# Nanobody design against DELTA-thalatoxin-Avl1a-like from Colossoma macropomum

The target is DELTA-thalatoxin-Avl1a-like from Colossoma macropomum; the sequence shown may be one domain of it.

Target: MPSDDDFTMHQRAMAAAAASTVLSSATLFGTSIEQISQSINTNRNVAIQFTNRSDGYILANPRTYTSSGECHCPPQPTIKNNSQEVCSFSKTTNALRGSVGILMYQILNNETEHVSQQANKLVILFSVPFDRNFHKNKFYLGIFEPNTNCNKALYKQIKKNKTTDPITRGKGTGSVITYSREGALVKGTMSAFGRSIIKIELWDE

Starting nanobody, with residues counted straight along the chain: EVQLVESGGGLVQAGGSLRLSCVASGIDISDDFLAWYRQPPGNERDWVATIEGDKTKYADSVKGRFTVSRDNAKNTLYLQMNSLEPEDTATYYCWDDDDDIWGQGTLVTVSS

Computed backbone of the complex, before any changes:
Amino acid sequence: MPSDDDFTMHQRAMAAAAASTVLSSATLFGTSIEQISQSINTNRNVAIQFTNRSDGYILANPRTYTSSGECHCPPQPTIKNNSQEVCSFSKTTNALRGSVGILMYQILNNETEHVSQQANKLVILFSVPFDRNFHKNKFYLGIFEPNTNCNKALYKQIKKNKTTDPITRGKGTGSVITYSREGALVKGTMSAFGRSIIKIELWDE
Amino acid sequence: EVQLVESGGGLVQAGGSLRLSCVASGIDISDDFLAWYRQPPGNERDWVATIEGDKTKYADSVKGRFTVSRDNAKNTLYLQMNSLEPEDTATYYCWDDDDDIWGQGTLVTVSS
């Protein structure tokens, strides 16, 4: 099985190339999202590809919460304008449960690249469930207020449709969902398989 | 302390009925995704039935014979098992997917 250290070796080799464009060798690994997804040694996992097509925004300071499973390839600290990055989550090896959790990024204006405590937060809930015979893959998108914490309470509020901020609910069917707030537009899709792929695009609205 | 506790298992003759209960304490299971699983002796744990809100679904092997239900006021999940067959012999577990909690199980033995 490939080790997590393979990611670091590719990151070093790709640093110069990845700095140039959003879509050239679009991941730090130099491999496609599909190849990254296939390399995860579980039958319940999700690989998430972010493409930042905005001129005005940077995604930064990620937080994660996993209701089931674990973070496999961690999210990059920053996703700059016109760039593309990948992260992944997986069921725990030898566990029955699937991969369910939240990924959260601050949405920063380019002029305030450093962390701002007033930055809204992109929230993605993903679910590749334990028993896909009954439950379909799901993902939910929202842009929440700056004081939002990425924890179990948020997860339960989102699941039970009791959040203060609106969230858009999607199914893992490939259909596009969108969410916009205060000039940022987010689009997302999720595939239907146990080895699932989520693709997220950030745009200026 | 957060836990799920199953009860109602026992020895029953083929064709009989049993009602299993799963009581939650330390958490509120209202509107959670809840399921019954079973582990036959020497076999892997198999899905039996699930409930989320008012939606229910059943494994083909138990459809028409088993009914899952929930009483939110009592914080309890139920499994009514009718027309039991020897193949239903297993340890039955309840599970709350939203909280990732299993009960300790209750043994059902169906004699021929």

Structures and outcomes alike are computed estimates of interface quality, and no experiment stands behind them.

1. The first mutant carries a single edit in CDR3, D99→E. The model does not place the starting nanobody on the target reliably, so D99 has no contacts that can be trusted. The edit keeps the negative charge and lengthens the side chain slightly. Predicted binding is weaker, and the starting design remains the template. E99 has no dependable placement either, so the contacts cannot explain the drop; extra reach for this acid does not appear to help by itself.

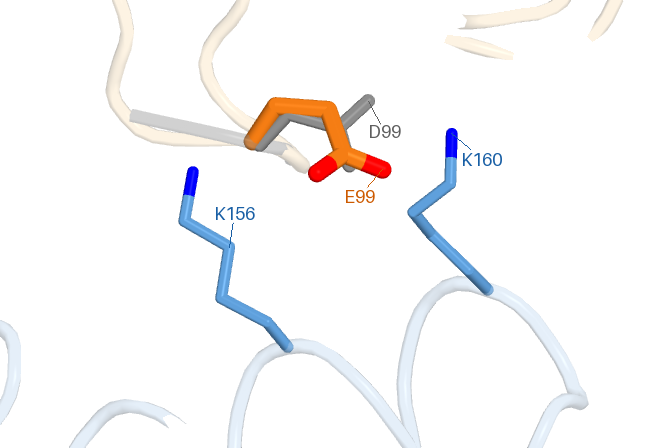
Close-up of D99→E near target residues K156 and K160, with the old side chain in gray, the new one in orange and the target's residues in blue. Throughout, dashed lines are the polar contacts of just the one model drawn; the discussion ignores those that don't recur across predictions.

2. This mutant changes CDR1 with F33→Y, which keeps the aromatic ring and adds a hydroxyl group. What F33 touches in the template is unknown, again for want of a reliable pose. Predicted affinity falls, so the template is unchanged. Y33 is no better placed than F33 was, and the model offers no contact to account for the result.

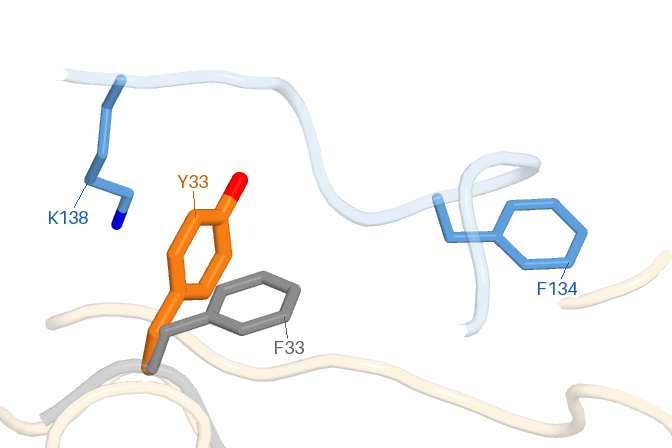
Close-up of F33→Y, with the old binder laid onto the new pose and target residues F134 and K138 drawn.

3. Three edits fall together in CDR3: W95→F, D98→N and D99→H. The first trades a large aromatic side chain for a smaller one. The other two remove negative charges, leaving a neutral amide at 98 and an imidazole ring at 99. None of the old residues has a trustworthy contact. Predicted binding is weaker, and the starting design stays as the template. With three changes at once and no settled pose, the loss cannot be assigned to any one of them.

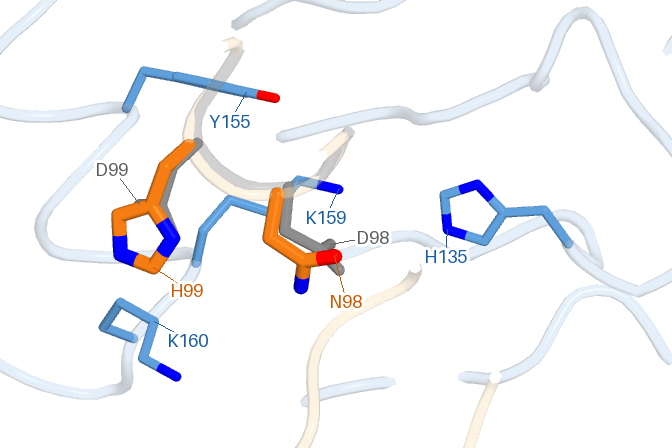
Close-up of D98→N and D99→H, with target residues H135, Y155, K159 and K160 drawn.

4. The next mutant spreads its edits over all three loops: D28→E in CDR1, K57→L in CDR2 and D97→T in CDR3. The acid at 28 becomes longer, the positive charge at 57 gives way to a greasy side chain, and the negative charge at 97 is replaced by a small hydroxyl-bearing one. The template's contacts at these sites are undefined. Predicted affinity falls, and none of the edits is kept. The mutant's pose is equally uncertain, so the separate effects stay hidden.

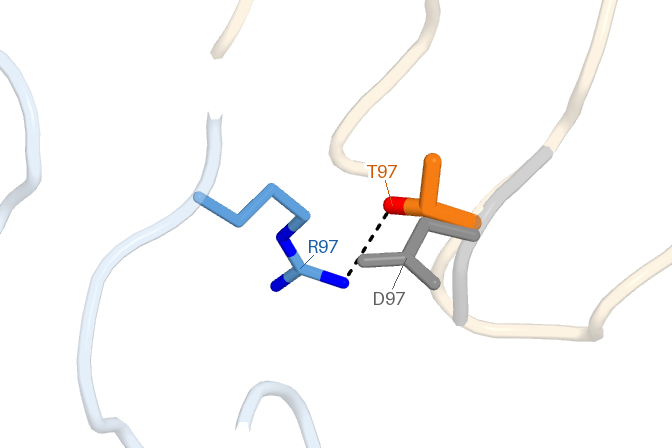
Close-up of D97→T beside target residue R97.

5. Here F33→Y in CDR1 is joined by D100→M in CDR3, which swaps a short acid for a longer, uncharged and largely nonpolar side chain. Neither old residue has a contact the model supports. Predicted binding is weaker than the template's, so the starting design carries on. F33→Y also scored lower on its own, so this result says little about methionine at 100, and no reliable contact helps to settle it.

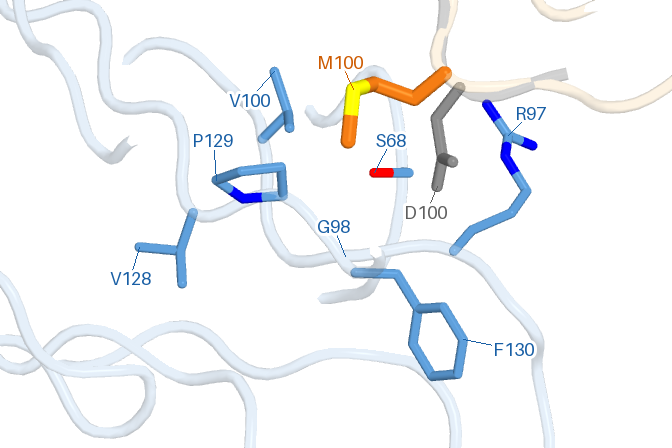
Close-up of D100→M, with target residues S68, R97, G98, V100, V128, P129 and F130 drawn.

6. This mutant combines F33→V in CDR1 with D97→F and D98→T in CDR3. An aromatic ring disappears from one loop and another appears in the next, while two negative charges are lost. The old contacts remain unresolved. Predicted affinity falls, and the template does not change. Losing two acids may be part of the cause, but without a firm pose that is only a possibility.

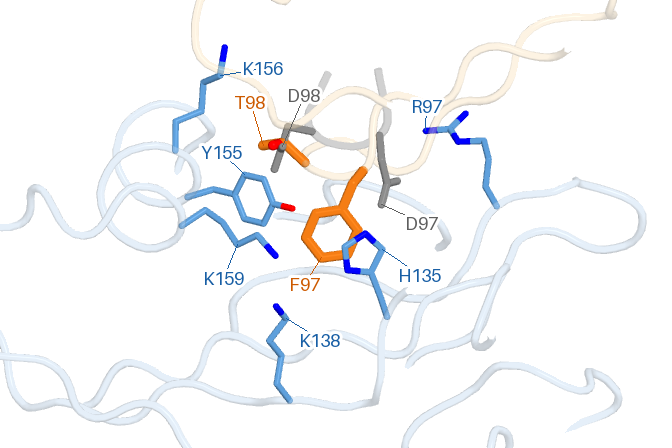
Close-up of D97→F and D98→T, with target residues R97, H135, K138, Y155, K156 and K159 drawn.

7. A single edit in CDR1, S30→K, replaces a small polar side chain with a long, positively charged one. The model cannot say what S30 faces in the template. Predicted binding is weaker, and S30 is retained. K30 gains no dependable contact, so its extra length and charge bring no visible benefit.

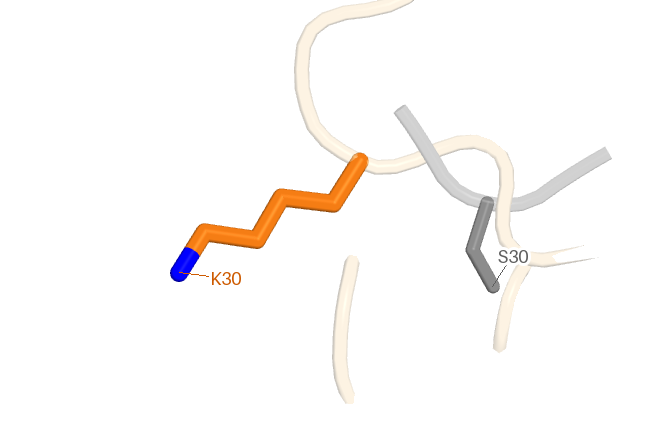
Close-up of S30→K, where no target residue is close enough to be drawn.

8. Two edits come together: S30→R in CDR1 adds a bulky positive charge, and D98→F in CDR3 exchanges an acid for an aromatic ring. Neither S30 nor D98 has an established partner in the template. Predicted affinity falls, leaving the starting design in place. The new residues are not reliably positioned, and the pair cannot be separated.

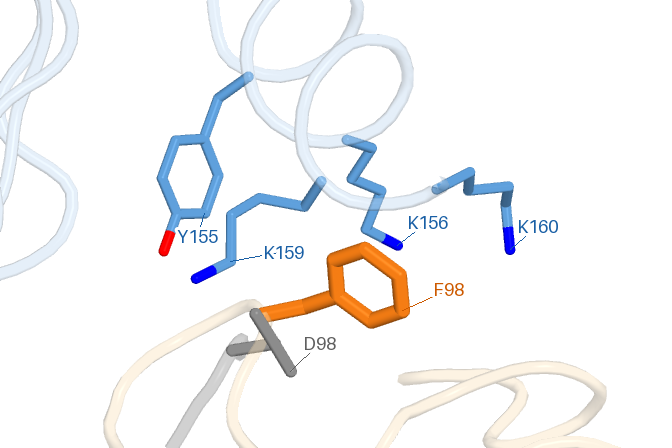
Close-up of D98→F, with target residues Y155, K156, K159 and K160 drawn.

9. All three edits lie in CDR1: S30→D, D32→Y and F33→W. Negative charge moves from position 32 to position 30, and the loop gains aromatic bulk at 32 and 33. The template's contacts here are still undefined. Predicted binding is weaker, so the edits are dropped. No trustworthy contact explains why, although a larger ring at 33 has not rescued the pose.

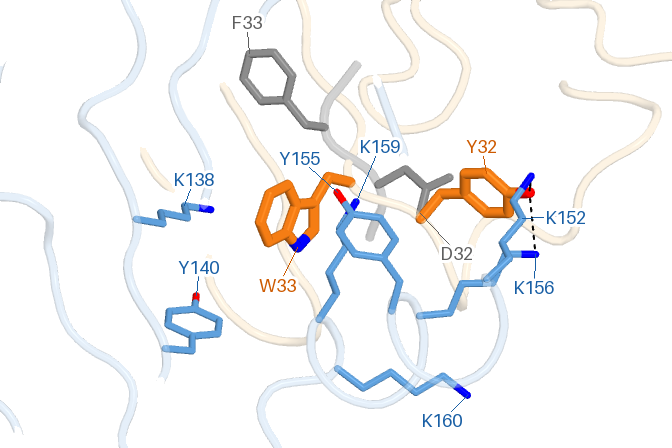
Close-up of D32→Y and F33→W, with target residues K138, Y140, K152, Y155, K156, K159 and K160 drawn.

10. D28→R reverses the charge at one CDR1 position, putting a long basic side chain where a short acid was. D28 has no contact that can be relied on. Predicted affinity falls, and the template keeps D28. R28 is also without a settled position, so the contacts do not show whether the reversed charge is to blame.

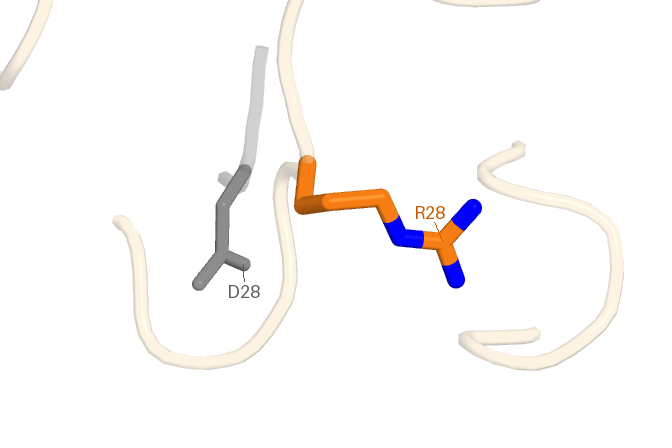
Close-up of D28→R, where no target residue is close enough to be drawn.

11. This mutant joins F33→E in CDR1 to D99→E and D100→Q in CDR3. A ring becomes an acid, one acid grows longer, and another becomes a neutral amide. As before, the old residues have no dependable contacts. Predicted binding is far stronger, and this mutant becomes the template. Now the binder's E33 makes a hydrogen bond to the target's H135 and a salt bridge with K138, and E99 pairs with K152 and K156. Q100 lies against S67, S68 and V100, while its backbone hydrogen-bonds to R97. Acids facing lysines probably help, but the three edits arrive together, and D99→E alone gave a weaker prediction.

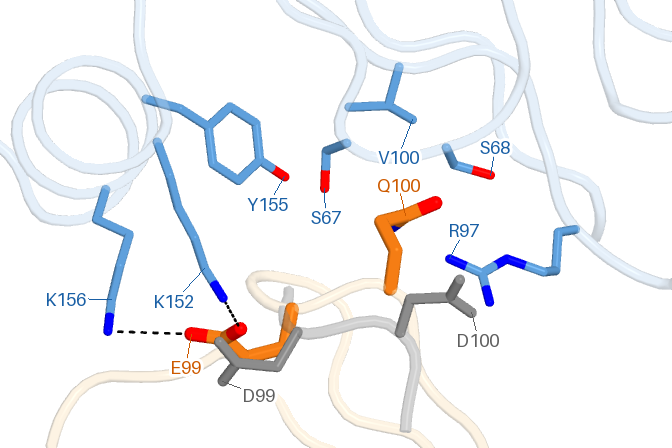
Close-up of D99→E and D100→Q, with target residues S67, S68, R97, V100, K152, Y155 and K156 drawn.

12. W95→D replaces a large CDR3 aromatic with a short acid. In the new template, W95 stacks its bulk against the target's F130. Predicted affinity falls sharply, and W95 stays. D95 does form a salt bridge with the target's R97, but the rest of the interface shifts. The binder's Y37 also loses F130, the backbone bond from Q100 to R97 disappears, and D97 leaves K159 for R97 and H135. E33 now rests against H135. The likely reason is that one new charge pair does not repay the lost aromatic packing.

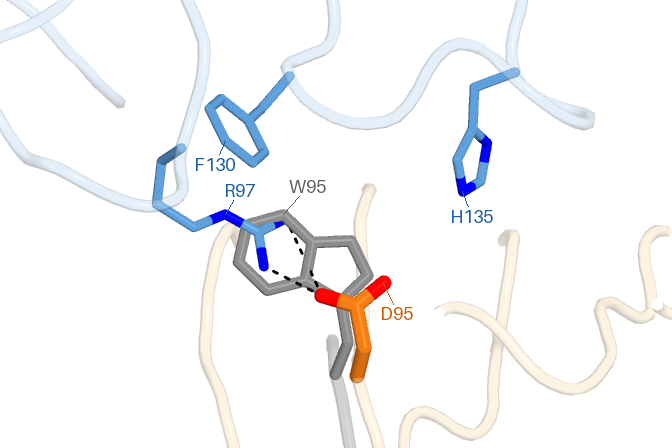
Close-up of W95→D, with target residues R97, F130 and H135 drawn.

13. Q100→D shortens a CDR3 side chain and gives it a negative charge. Q100 sits against the target's S67, S68 and V100, and its backbone bonds to R97. Predicted binding is much weaker, so Q100 is kept. The model loses its reliable pose altogether, leaving D100 with no contacts to report. A short, charged side chain is probably a poor match for two small serines and a nonpolar valine.

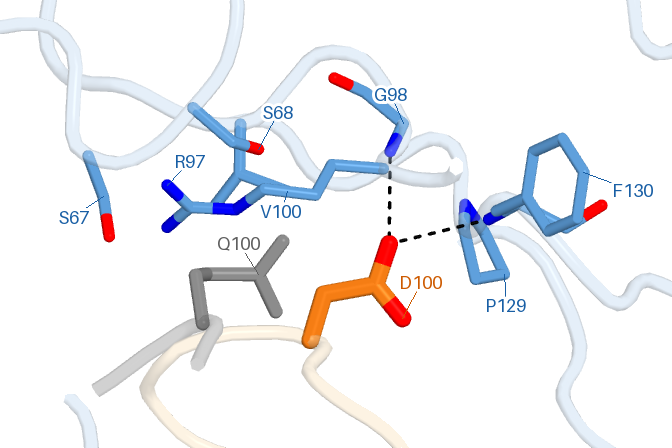
Close-up of Q100→D, with target residues S67, S68, R97, G98, V100, P129 and F130 drawn.

14. Q100→E tests the same position with a side chain of nearly the same size but with a negative charge. The template contacts are those just described: S67, S68 and V100 beside the side chain, and R97 bonded to the backbone. Predicted affinity falls by a large margin, and the template is unchanged. E100 keeps every one of those contacts, though W95 loses F130. With size almost constant, the added charge is the likeliest culprit, even if the contacts alone do not account for so large a drop.

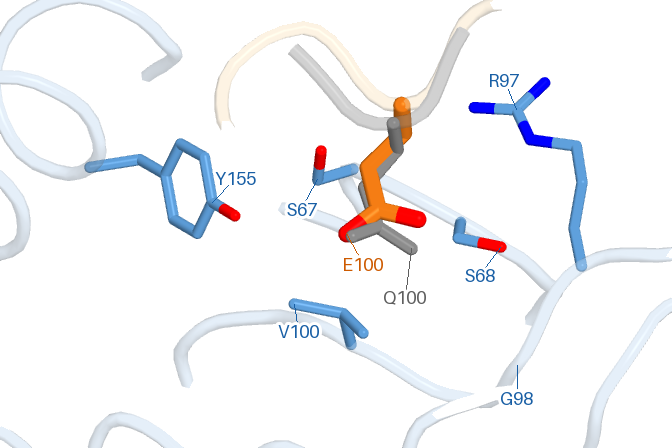
Close-up of Q100→E, with target residues S67, S68, R97, G98, V100 and Y155 drawn.

15. Two CDR1 edits are made together, D28→E and D31→T. D28 has no lasting contact with the target, whereas D31 forms a salt bridge with K162. Predicted binding is about the same, and the template keeps both aspartates. E28 still finds no stable partner, while T31 hydrogen-bonds to K160. One polar contact with a lysine may roughly stand in for the other, although the paired edits prevent a firm conclusion.

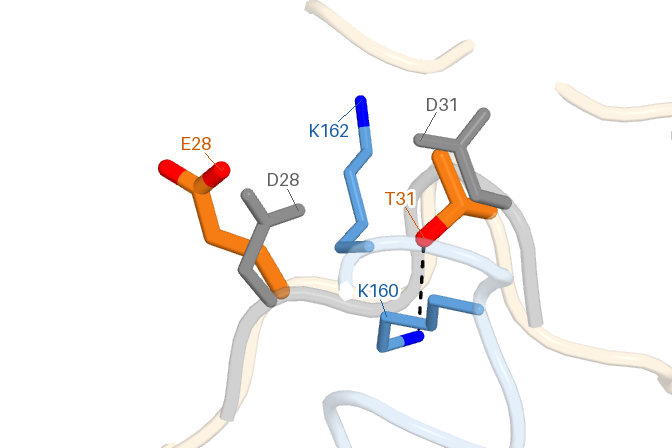
Close-up of D28→E and D31→T, with target residues K160 and K162 drawn.

16. S30→F puts a large aromatic ring on CDR1 in place of a small polar side chain. S30 only grazes the target's K160. Predicted affinity holds roughly level, and S30 remains in the template. F30 makes the same marginal contact, so the added ring probably has too little target surface within reach to matter.

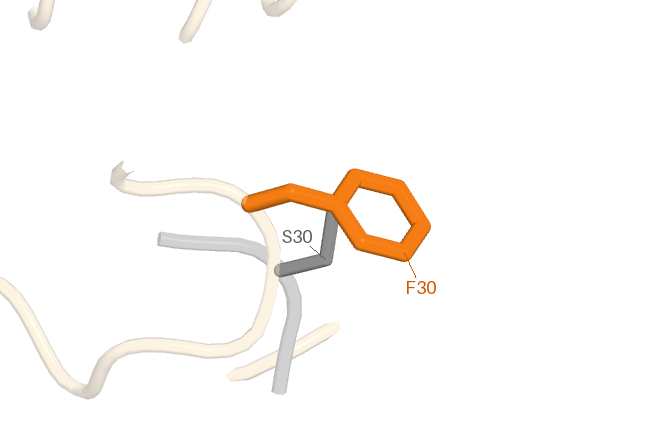
Close-up of S30→F, where no target residue is close enough to be drawn.

17. T50→P, in CDR2, swaps a polar side chain for a compact nonpolar one. T50 has no consistent contact with the target. Predicted binding is stronger, and P50 enters the template. The proline rests against the target's F134, a nonpolar match that plausibly explains the gain. It comes with one blemish: the binder's D46 now lies close to D131, which carries the same charge.

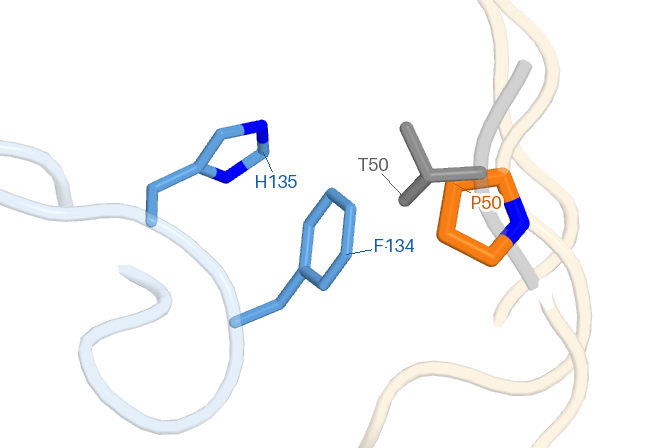
Close-up of T50→P, with target residues F134 and H135 drawn.

18. W95→D and D98→T are made together in CDR3. In the current template W95 no longer has a steady contact, and D98 bonds to the target's Y155 through its backbone. Predicted affinity rises, and both edits are carried forward. D95 forms a salt bridge with R97, and T98 keeps the backbone bond to Y155. Elsewhere, E33 pairs with K138, and D97 exchanges K159 for R97 and H135. W95→D was costly when W95 packed against F130; here there is less packing to lose, which may be why the charge pair now pays. The share owed to D98→T is unknown.

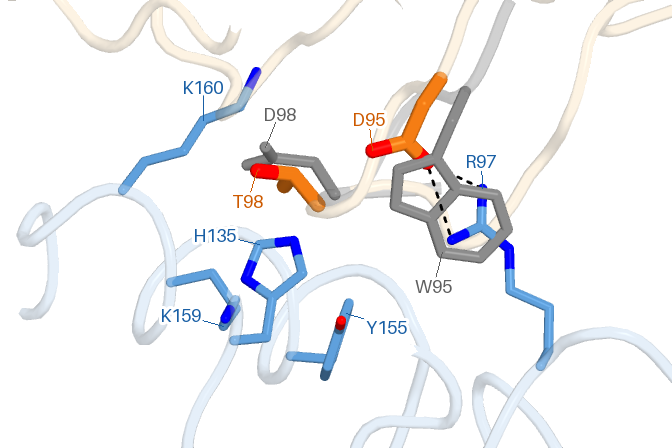
Close-up of W95→D and D98→T, with target residues R97, H135, Y155, K159 and K160 drawn.

The best design overall is this last mutant, which carries F33→E, T50→P, W95→D, D98→T, D99→E and D100→Q. Its predicted binding is far stronger than the starting design's, and its modelled interface is confident.

Final nanobody: EVQLVESGGGLVQAGGSLRLSCVASGIDISDDELAWYRQPPGNERDWVAPIEGDKTKYADSVKGRFTVSRDNAKNTLYLQMNSLEPEDTATYYCDDDTEQIWGQGTLVTVSS

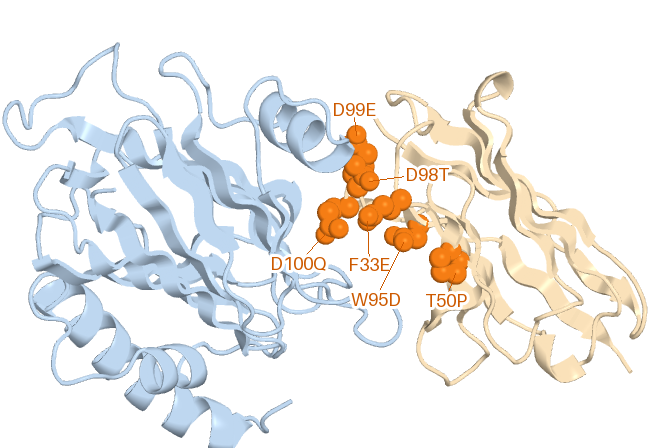
The whole final complex, with the target in pale blue, the binder in pale orange and the side chains that differ from the start as orange spheres.

What this target wants, as far as the predictions go, is acids placed opposite its basic residues, with a neutral side chain at binder position 100. That position gives the clearest lesson. Glutamine is favored there beside S67, S68 and V100, and both acids are far weaker in its place. Neutrality may not be enough, since methionine did poorly, though only alongside F33→Y.

In the final model, D31, D32 and E33 face K162, K160 and K138, while E99 reaches K152 and K156. The predictions favor acids at 33 and 99, but only as part of a set: both arrived with Q100, and E99 alone did not help the starting design. Position 31 seems to tolerate threonine. D95 and D97 both pair with the target's R97. Aspartate at 95 depends on its surroundings, so it is best judged together with positions 50 and 98. Position 98 bonds through its backbone, which may leave some freedom in the side chain.

Position 50 favors a compact nonpolar residue against F134, where W47 and K57 also pack. W102 adds contacts with L96 and R97.

The predictions advise against a negative charge at 100, and against giving up aromatic packing on F130 while the template still relies on it. They give no support for basic residues at 28 or 30, although those mutants never had a reliable pose. A larger ring at 30 gains nothing. D46, close to the like-charged D131, remains an untested weak point.